Scientist: The target is a YlbF family regulator, with this sequence: MDIIEKARELGRLIQEEESYKKLQDAQKNADADMELQRLIGEFNLKRMSINNEASKKERDQEKLSKLNTEMREAYSQIMSNENMIAYNDAKAAFDVVANRVLAIVQQSAEGADPETADYSQSSCSGSCATCGGCG

The starting design is a 68-residue minibinder: QSPMLRLLKRFDQLEPAFKAFDKVHNPARALLEAAEAAGDEERAKAYRELVQSIENSAWDHVREILDQ

Predicted structure:
Amino acid sequence: MDIIEKARELGRLIQEEESYKKLQDAQKNADADMELQRLIGEFNLKRMSINNEASKKERDQEKLSKLNTEMREAYSQIMSNENMIAYNDAKAAFDVVANRVLAIVQQSAEGADPETADYSQSSCSGSCATCGGCG
Amino acid sequence: QSPMLRLLKRFDQLEPAFKAFDKVHNPARALLEAAEAAGDEERAKAYRELVQSIENSAWDHVREILDQ
């Protein structure tokens, strides 16, 4: 069927997007960043330690509080890491493209006009009788 | 793909959860620390229970986000 062939063409075009390529490169750089991987490991170890302690009949609340603080510190350092920031930026840029494509397909399947379906478009609600301020 | 990259969507939900947690947790910790410094064991016990309740609720919320 032509629609399946077109879907395969769309998949190739997605992988040719500059934002997709940058996201793949950012993933590789983040995976190779040993400090970032150490911090993620710390986050997960703290998360597991909290889960283990929280499942006990008699919890050590001071231990839980300290583990939670340490998990939060690791999270903050992860989100401040330059390779993590680059990954987040690349993902946001790719999500703009991916969300536009997804919205066009989804809205078309729901009966919208494909020529006007778009992630970034919006319309006034049906209550815009005084629509001087609706964009 | 690395486990970190699979958690990225979850991290976007975690930041607002951490901010909401801080808004209630920071004052409760401050009350606990003041009671402990004053030697007021009755208040310190009550504030430890309050802090514990806040932390358990936050942990449950974080687990819910991470388990999606």
């Amino acid at each position: 069927m032509d629609i399946i062939e077109k879907a395969r063409e769309l998949g190739r075009l997605i992988q040719e997007e500059e934002s997709y390529k940058k996201l793949q490169d950012a993933q590789k750089n983040a995976d190779a960043d040993m400090e970032l991987q150490r911090l993620i490991g710390e986050f997960n170890l703290k998360r597991m330690s909290i889960n283990n302690e929280a499942s006990k009949k008699e919890r050590d609340q001071e231990k839980l509080s300290k583990l939670n603080t340490e998990m939060r510190e690791a999270y903050s350092q992860i989100m401040s890491n330059e390779n993590m920031i680059a990954y987040n930026d690349a993902k946001a840029a790719f999500d703009v493209v991916a969300n536009r494509v997804l919205a066009i397909v989804q809205q078309s399947a729901e009966g919208a006009d494909p020529e006007t379906a778009d992630y970034s478009q919006s319309s006034c609600s049906g209550s815009c009788a005084t629509c001087g301020g609706c964009g | 793909q690395s486990p970190m990259l699979r958690l990225l969507k979850r991290f976007d939900q975690l930041e607002p959860a951490f901010k909401a947690f801080d808004k209630v947790h920071n004052p409760a910790r401050a009350l606990l620390e003041a009671a402990e410094a004053a030697g007021d064991e009755e208040r310190a016990k009550a504030y430890r229970e309050l802090v514990q309740s806040i932390e358990n609720s936050a942990w449950d919320h974080v687990r819910e986000i991470l388990d999606q």

Where do they meet?

Colleague: Two binder helices lie against a mostly helical site. The first covers hydrophobic target residues, including Phe43, Tyr75, Met79 and Tyr87. The second runs past the target's Arg47, Ile50, Gln61 and a loop residue, Arg59. All structures and outcomes here are computed, with no experimental check.

Scientist: What does p.Leu5Ala do in the binder's first helix?

Colleague: Predicted affinity stays about level, so the starting design is retained. Leucine rests against target Tyr87, whereas alanine hydrogen-bonds to it through the backbone. Binder Asn56 also loses its hydrogen bond to target Arg59. The larger side chain seems dispensable.

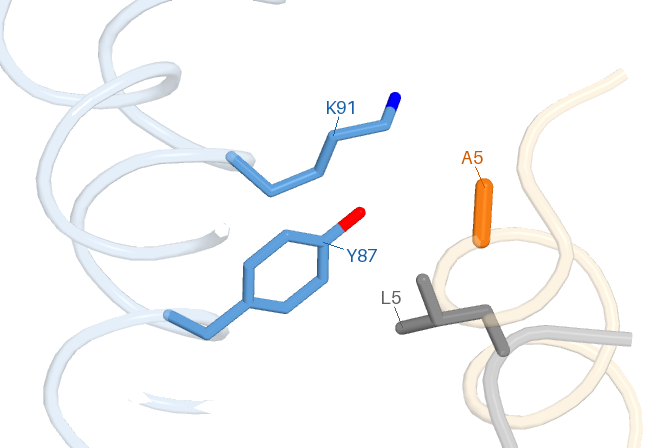
Binder edit p.Leu5Ala near target Tyr87 and Lys91, with the old side chain gray, the new one orange and target residues blue. Only one of the repeated predictions is pictured each time, with dashes for its possible hydrogen bonds; the text counts only contacts that most of the models share.

Scientist: And p.Lys9Arg, a turn further along?

Colleague: The calculation has no real preference, and lysine stays. Neither positive side chain makes lasting contact with the target.

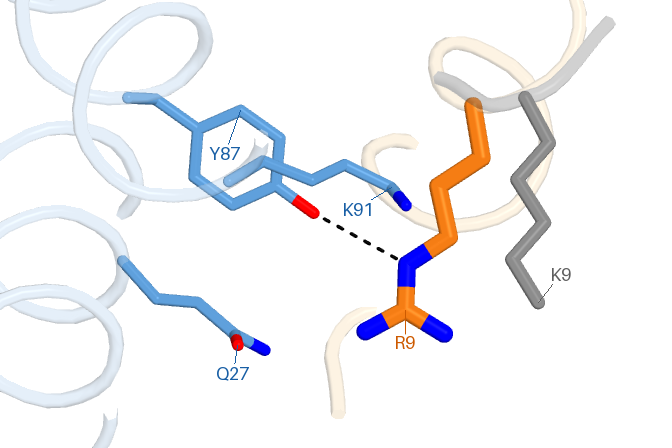
Binder edit p.Lys9Arg with target Gln27, Tyr87 and Lys91.

Scientist: What about p.Arg10Met next door?

Colleague: Predicted affinity increases, making this the best design so far. Arginine has no stable partner, but methionine lies against target Phe43 and Arg47. An uncharged, flexible chain probably suits an aromatic ring beside a positive residue. Binder Trp59 also gains contacts with target Arg59, Gln61 and Ser65.

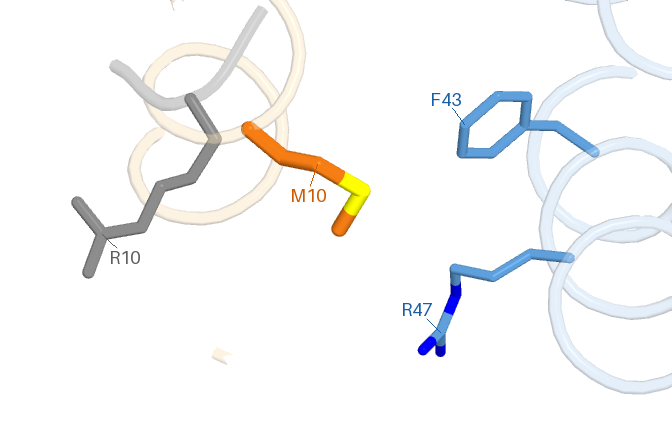
Binder edit p.Arg10Met with target Phe43 and Arg47.

Scientist: How does p.Glu55Leu fare in the second helix?

Colleague: The modelled interaction gets stronger, and the edit is kept. Glutamate only grazes target Gln61, while leucine settles against it, plausibly burying more surface. Elsewhere, binder Leu8 and Leu66 reach target Asn88 and Met71 respectively, and binder Gln52 hydrogen-bonds to target Gln61.

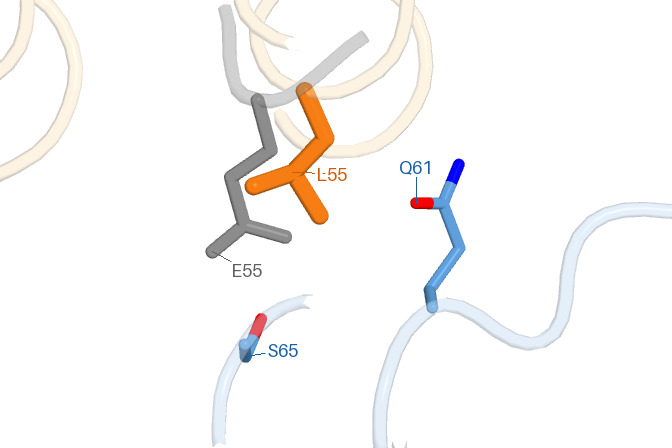
Binder edit p.Glu55Leu with target Gln61 and Ser65.

Scientist: What happens with p.Leu66Phe, near that helix's end?

Colleague: It is expected to be a much stronger binder and becomes the best design so far. Leucine touches target Arg47 and Met71, with a backbone hydrogen bond to Arg47. Phenylalanine drops that bond but touches both residues and adds target Ile50. Better filling of this patch appears to outweigh even a further lost hydrogen bond, from binder Asp67 to target Asn51, which binder Arg63 now engages.

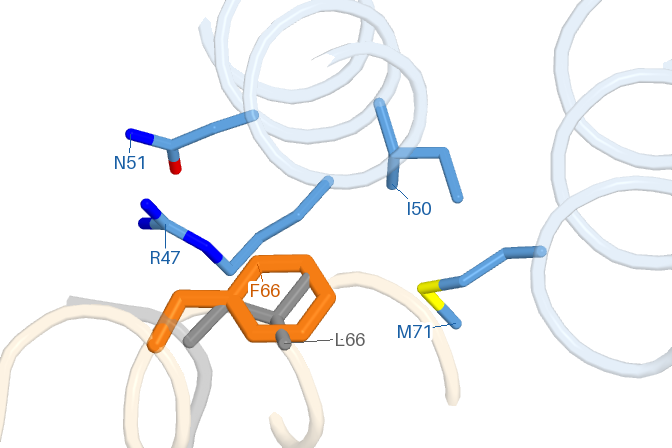
Binder edit p.Leu66Phe with target Arg47, Ile50, Asn51 and Met71.

Scientist: Does p.Arg63Gln, one turn back, change anything?

Colleague: Predicted binding is essentially unchanged, so arginine stays. It hydrogen-bonds to target Asn51 and leans on Ala54 and Ser55, but sits near the target's positive Arg59. Glutamine removes that like-charge pairing and hydrogen-bonds to Asn51, Ser55 and Arg59, without evident benefit.

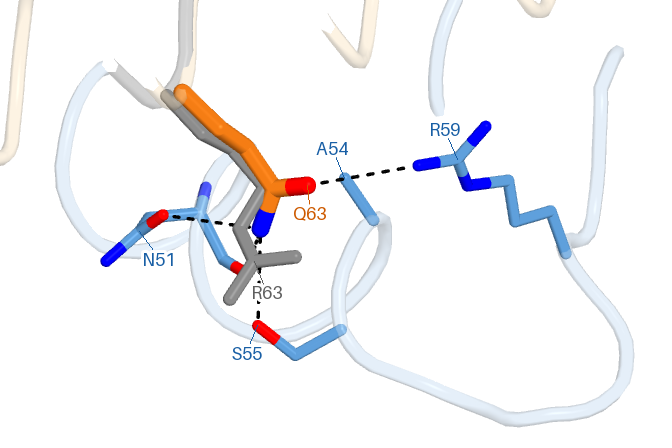
Binder edit p.Arg63Gln with target Asn51, Ala54, Ser55 and Arg59.

Scientist: And p.Asp60Leu on the same helix?

Colleague: The calculation strongly disfavors it, and it is dropped. Aspartate forms a salt bridge with target Arg59, while leucine finds no steady partner. Binder Asn56 and Trp59 lose hold of that arginine too, suggesting that the charge pair helps position the target's loop.

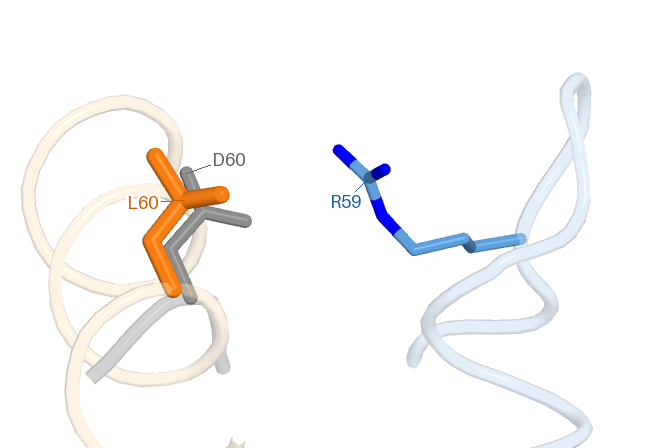
Binder edit p.Asp60Leu with target Arg59.

Scientist: What does the trial of p.Arg63Lys show?

Colleague: The modelled interaction is about as strong, and arginine remains. Lysine keeps the positive charge and still meets target Asn51, Ala54 and Ser55, with the hydrogen bond moving from Asn51 to Ser55. That looks like an even exchange.

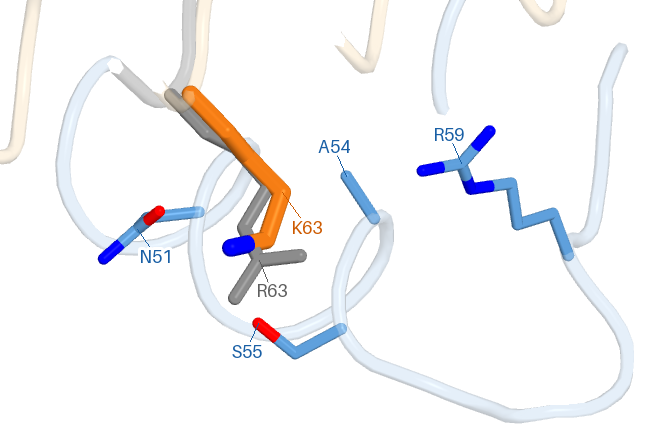
Binder edit p.Arg63Lys with target Asn51, Ala54, Ser55 and Arg59.

Scientist: How about p.Phe18Ile with p.Arg63Met, one on each helix?

Colleague: Predicted affinity decreases, so neither is kept. Binder Phe18 spans target Met71, Arg72 and Tyr75, but isoleucine reaches only Arg72. Methionine retains target Ala54 and Ser55 without the bond to Asn51. Binder Leu14 gains target Met71, and binder Trp59 loses target Ser65. Losing the broad ring is a plausible cause, but this trial cannot separate the edits.

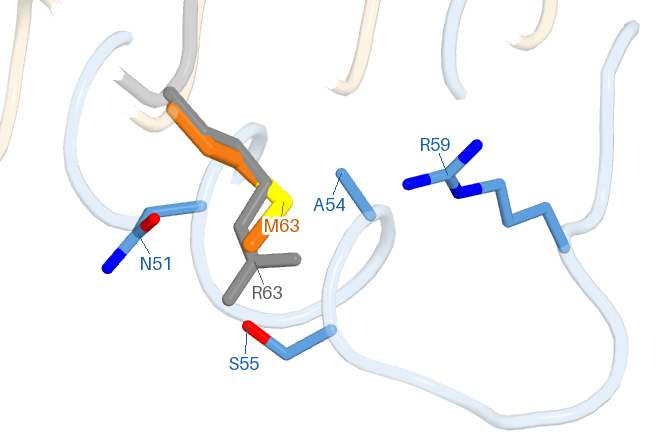
Binder edit p.Arg63Met with target Asn51, Ala54, Ser55 and Arg59.

Scientist: What comes of p.Phe66Ala?

Colleague: It is expected to be a weaker binder, so phenylalanine stays. Alanine still touches target Arg47, but its methyl group seems too short to reach Ile50 and Met71.

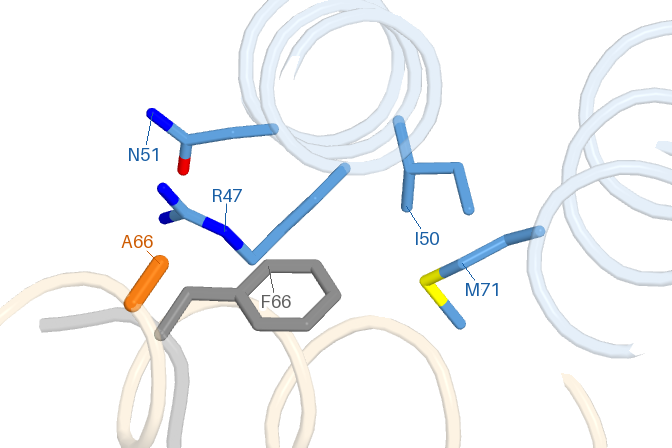
Binder edit p.Phe66Ala with target Arg47, Ile50, Asn51 and Met71.

Scientist: And p.Trp59Ile with p.Arg63Asp, both in the second helix?

Colleague: The pair is computed to be roughly neutral and is not adopted. Tryptophan contacts target Arg59, Gln61, Leu64, Ser65 and Asn68, while the smaller isoleucine sits against Ile50 and Leu64. Aspartate only skims target Asn51 and Ala54. Binder Leu55 shifts from target Gln61 to Leu64 and Ser65, and binder Glu15 and Asn56 lose hydrogen bonds. Gains and losses may cancel.

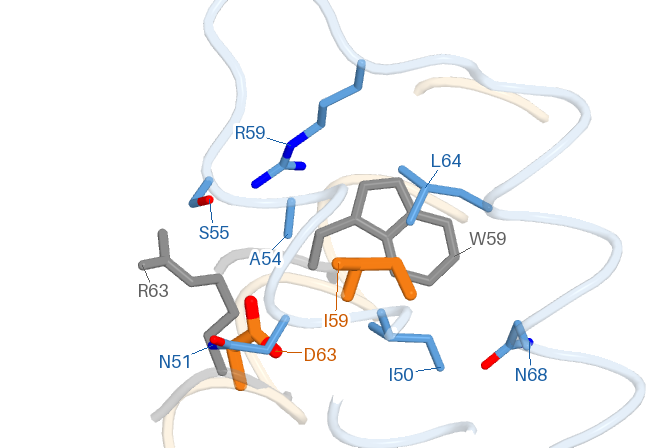
Binder edits p.Trp59Ile and p.Arg63Asp with target Ile50, Asn51, Ala54, Arg59 and Leu64.

Scientist: What about p.Asp67Ser, near the binder's C-terminus?

Colleague: Predicted affinity hardly moves, and aspartate stays. It now only brushes target Asn51, and serine has no persistent contact, so little seems at stake.

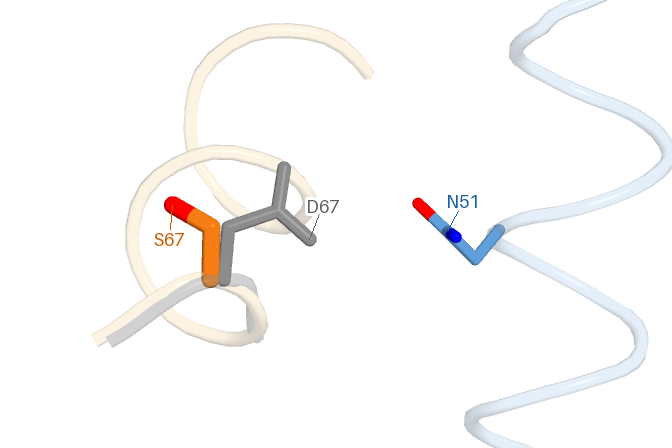
Binder edit p.Asp67Ser with target Asn51.

Scientist: And p.Gln52Thr, earlier in that helix?

Colleague: The calculation rates it about the same, leaving glutamine in place. Glutamine lies against target Gln61 and hydrogen-bonds to it, whereas the shorter threonine scarcely reaches it. That bond apparently contributes little.

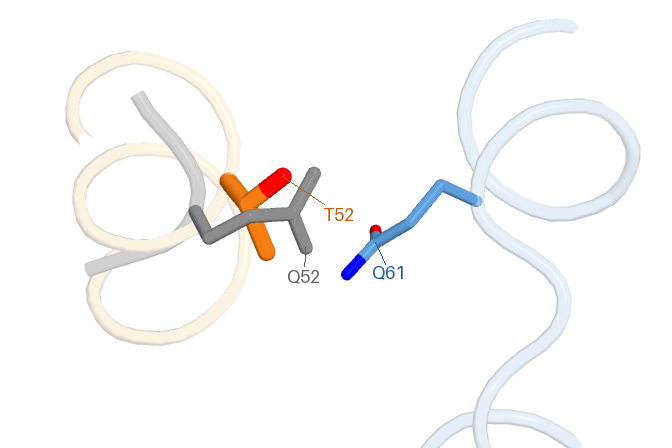
Binder edit p.Gln52Thr with target Gln61.

Scientist: How does p.Leu14Ile do in the first helix?

Colleague: The modelled interaction gets weaker, so leucine is retained. Both side chains touch target Phe43, and the contacts don't explain the difference. Isoleucine's branching near the backbone may suit the helix less well.

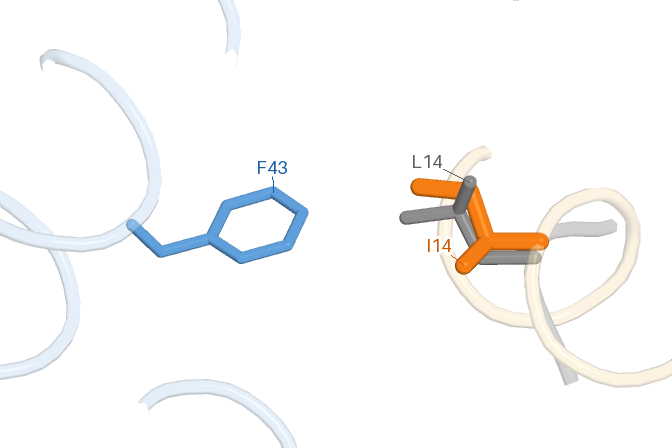
Binder edit p.Leu14Ile with target Phe43.

Scientist: What if p.Glu15Ala, in that helix, accompanies p.Phe66Leu?

Colleague: The combination is computed to be unfavorable and is set aside. Alanine loses glutamate's hydrogen bond and most of its contact with target Tyr75. Leucine regains the backbone bond to target Arg47 but gives up Ile50 and Met71. The earlier trial of leucine against phenylalanine implicates position 66, while the effect of position 15 remains unresolved.

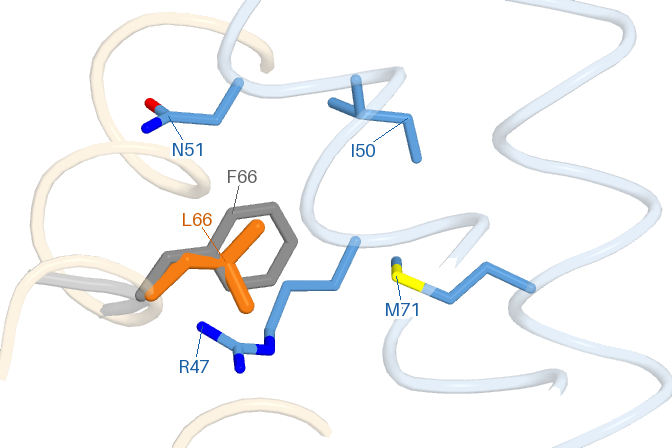
Binder edit p.Phe66Leu with target Arg47, Ile50, Asn51 and Met71.

Scientist: What does p.Phe11Glu do in the first helix?

Colleague: Predicted affinity decreases sharply, and the edit is discarded. Phenylalanine nestles among target Phe43, Tyr75, Ile78 and Met79, whereas glutamate makes only glancing contact with Tyr75, Met79 and Asn88. Replacing the ring with a charge in this hydrophobic patch is probably costly, and new contacts from binder Met4, Leu7 and Leu14 do not compensate.

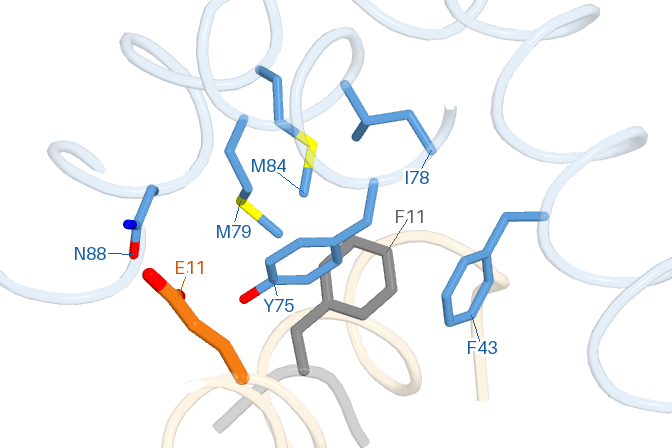
Binder edit p.Phe11Glu with target Phe43, Tyr75, Ile78, Met79, Met84 and Asn88.

Scientist: And p.Phe66Trp?

Colleague: The modelled interaction gets much weaker, so phenylalanine remains. Tryptophan keeps target Arg47, Ile50 and Met71 and adds Asn51, while binder Trp59 loses target Ser65. Those contacts hardly explain so large a drop, though the bigger ring may fit awkwardly.

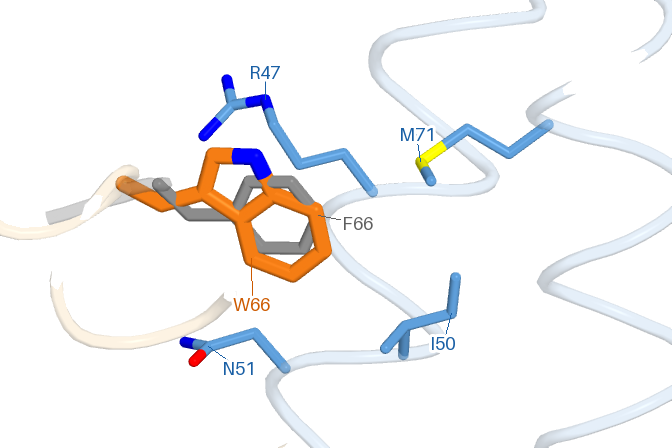
Binder edit p.Phe66Trp with target Arg47, Ile50, Asn51 and Met71.

Scientist: What about p.Leu5Ala together with p.Trp59Ile?

Colleague: The pair is favored by the calculation and becomes the best design so far. Alanine replaces leucine's faint contacts with target Tyr87 and Lys91 with a backbone hydrogen bond to Tyr87. Isoleucine keeps only target Asn68 among tryptophan's partners and adds Ile50. Binder Leu55 moves from target Gln61 onto Leu64, Ser65 and Asn68, perhaps offsetting the hydrogen bonds lost by binder Glu15 and Asn56. Each edit appears earlier in a neutral trial with a different context, so neither earns sole credit.

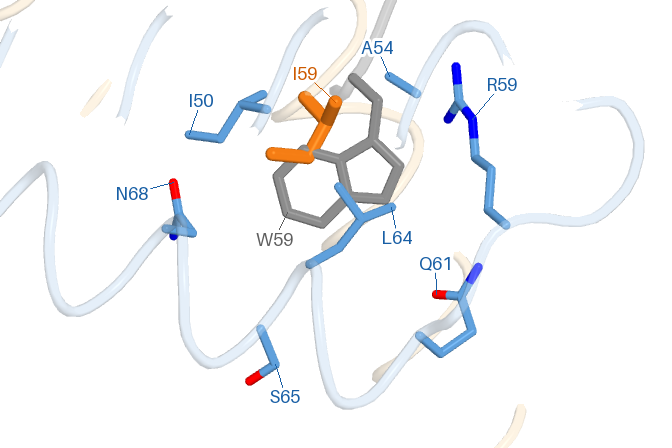
Binder edit p.Trp59Ile with target Ile50, Arg59, Gln61, Leu64, Ser65 and Asn68.

Scientist: Which design ranks highest overall?

Colleague: The one carrying p.Leu5Ala, p.Arg10Met, p.Glu55Leu, p.Trp59Ile and p.Leu66Phe. It is expected to be a much stronger binder than the start, and its interface is modelled with confidence. Its sequence is: QSPMARLLKMFDQLEPAFKAFDKVHNPARALLEAAEAAGDEERAKAYRELVQSILNSAIDHVREIFDQ

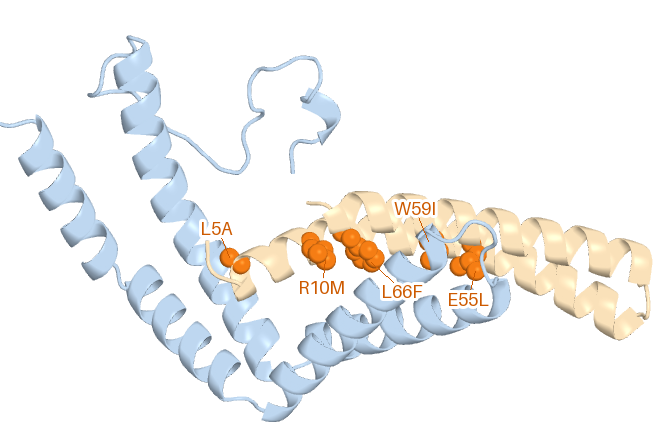
The whole final complex, with the target pale blue, the binder pale orange and side chains that differ from the start as orange spheres.

Scientist: So what does this target want from a binder?

Colleague: The predictions favor well-fitted hydrophobic side chains on both helices. On the first, binder Phe11 fills the patch around target Phe43 and Tyr75, supported by binder Met10, Leu14 and probably Phe18. On the second, they favor binder Phe66 against target Arg47 and Met71, leucine at 55, and aspartate at 60 to pair with target Arg59. Isoleucine at binder position 59 is favored together with alanine at 5. Binder positions 9, 52, 63 and 67 tolerate the polar replacements tried.

The predictions argue against burying a charge at binder position 11, removing the one at 60, putting isoleucine at 14, or going smaller or larger than phenylalanine at 66.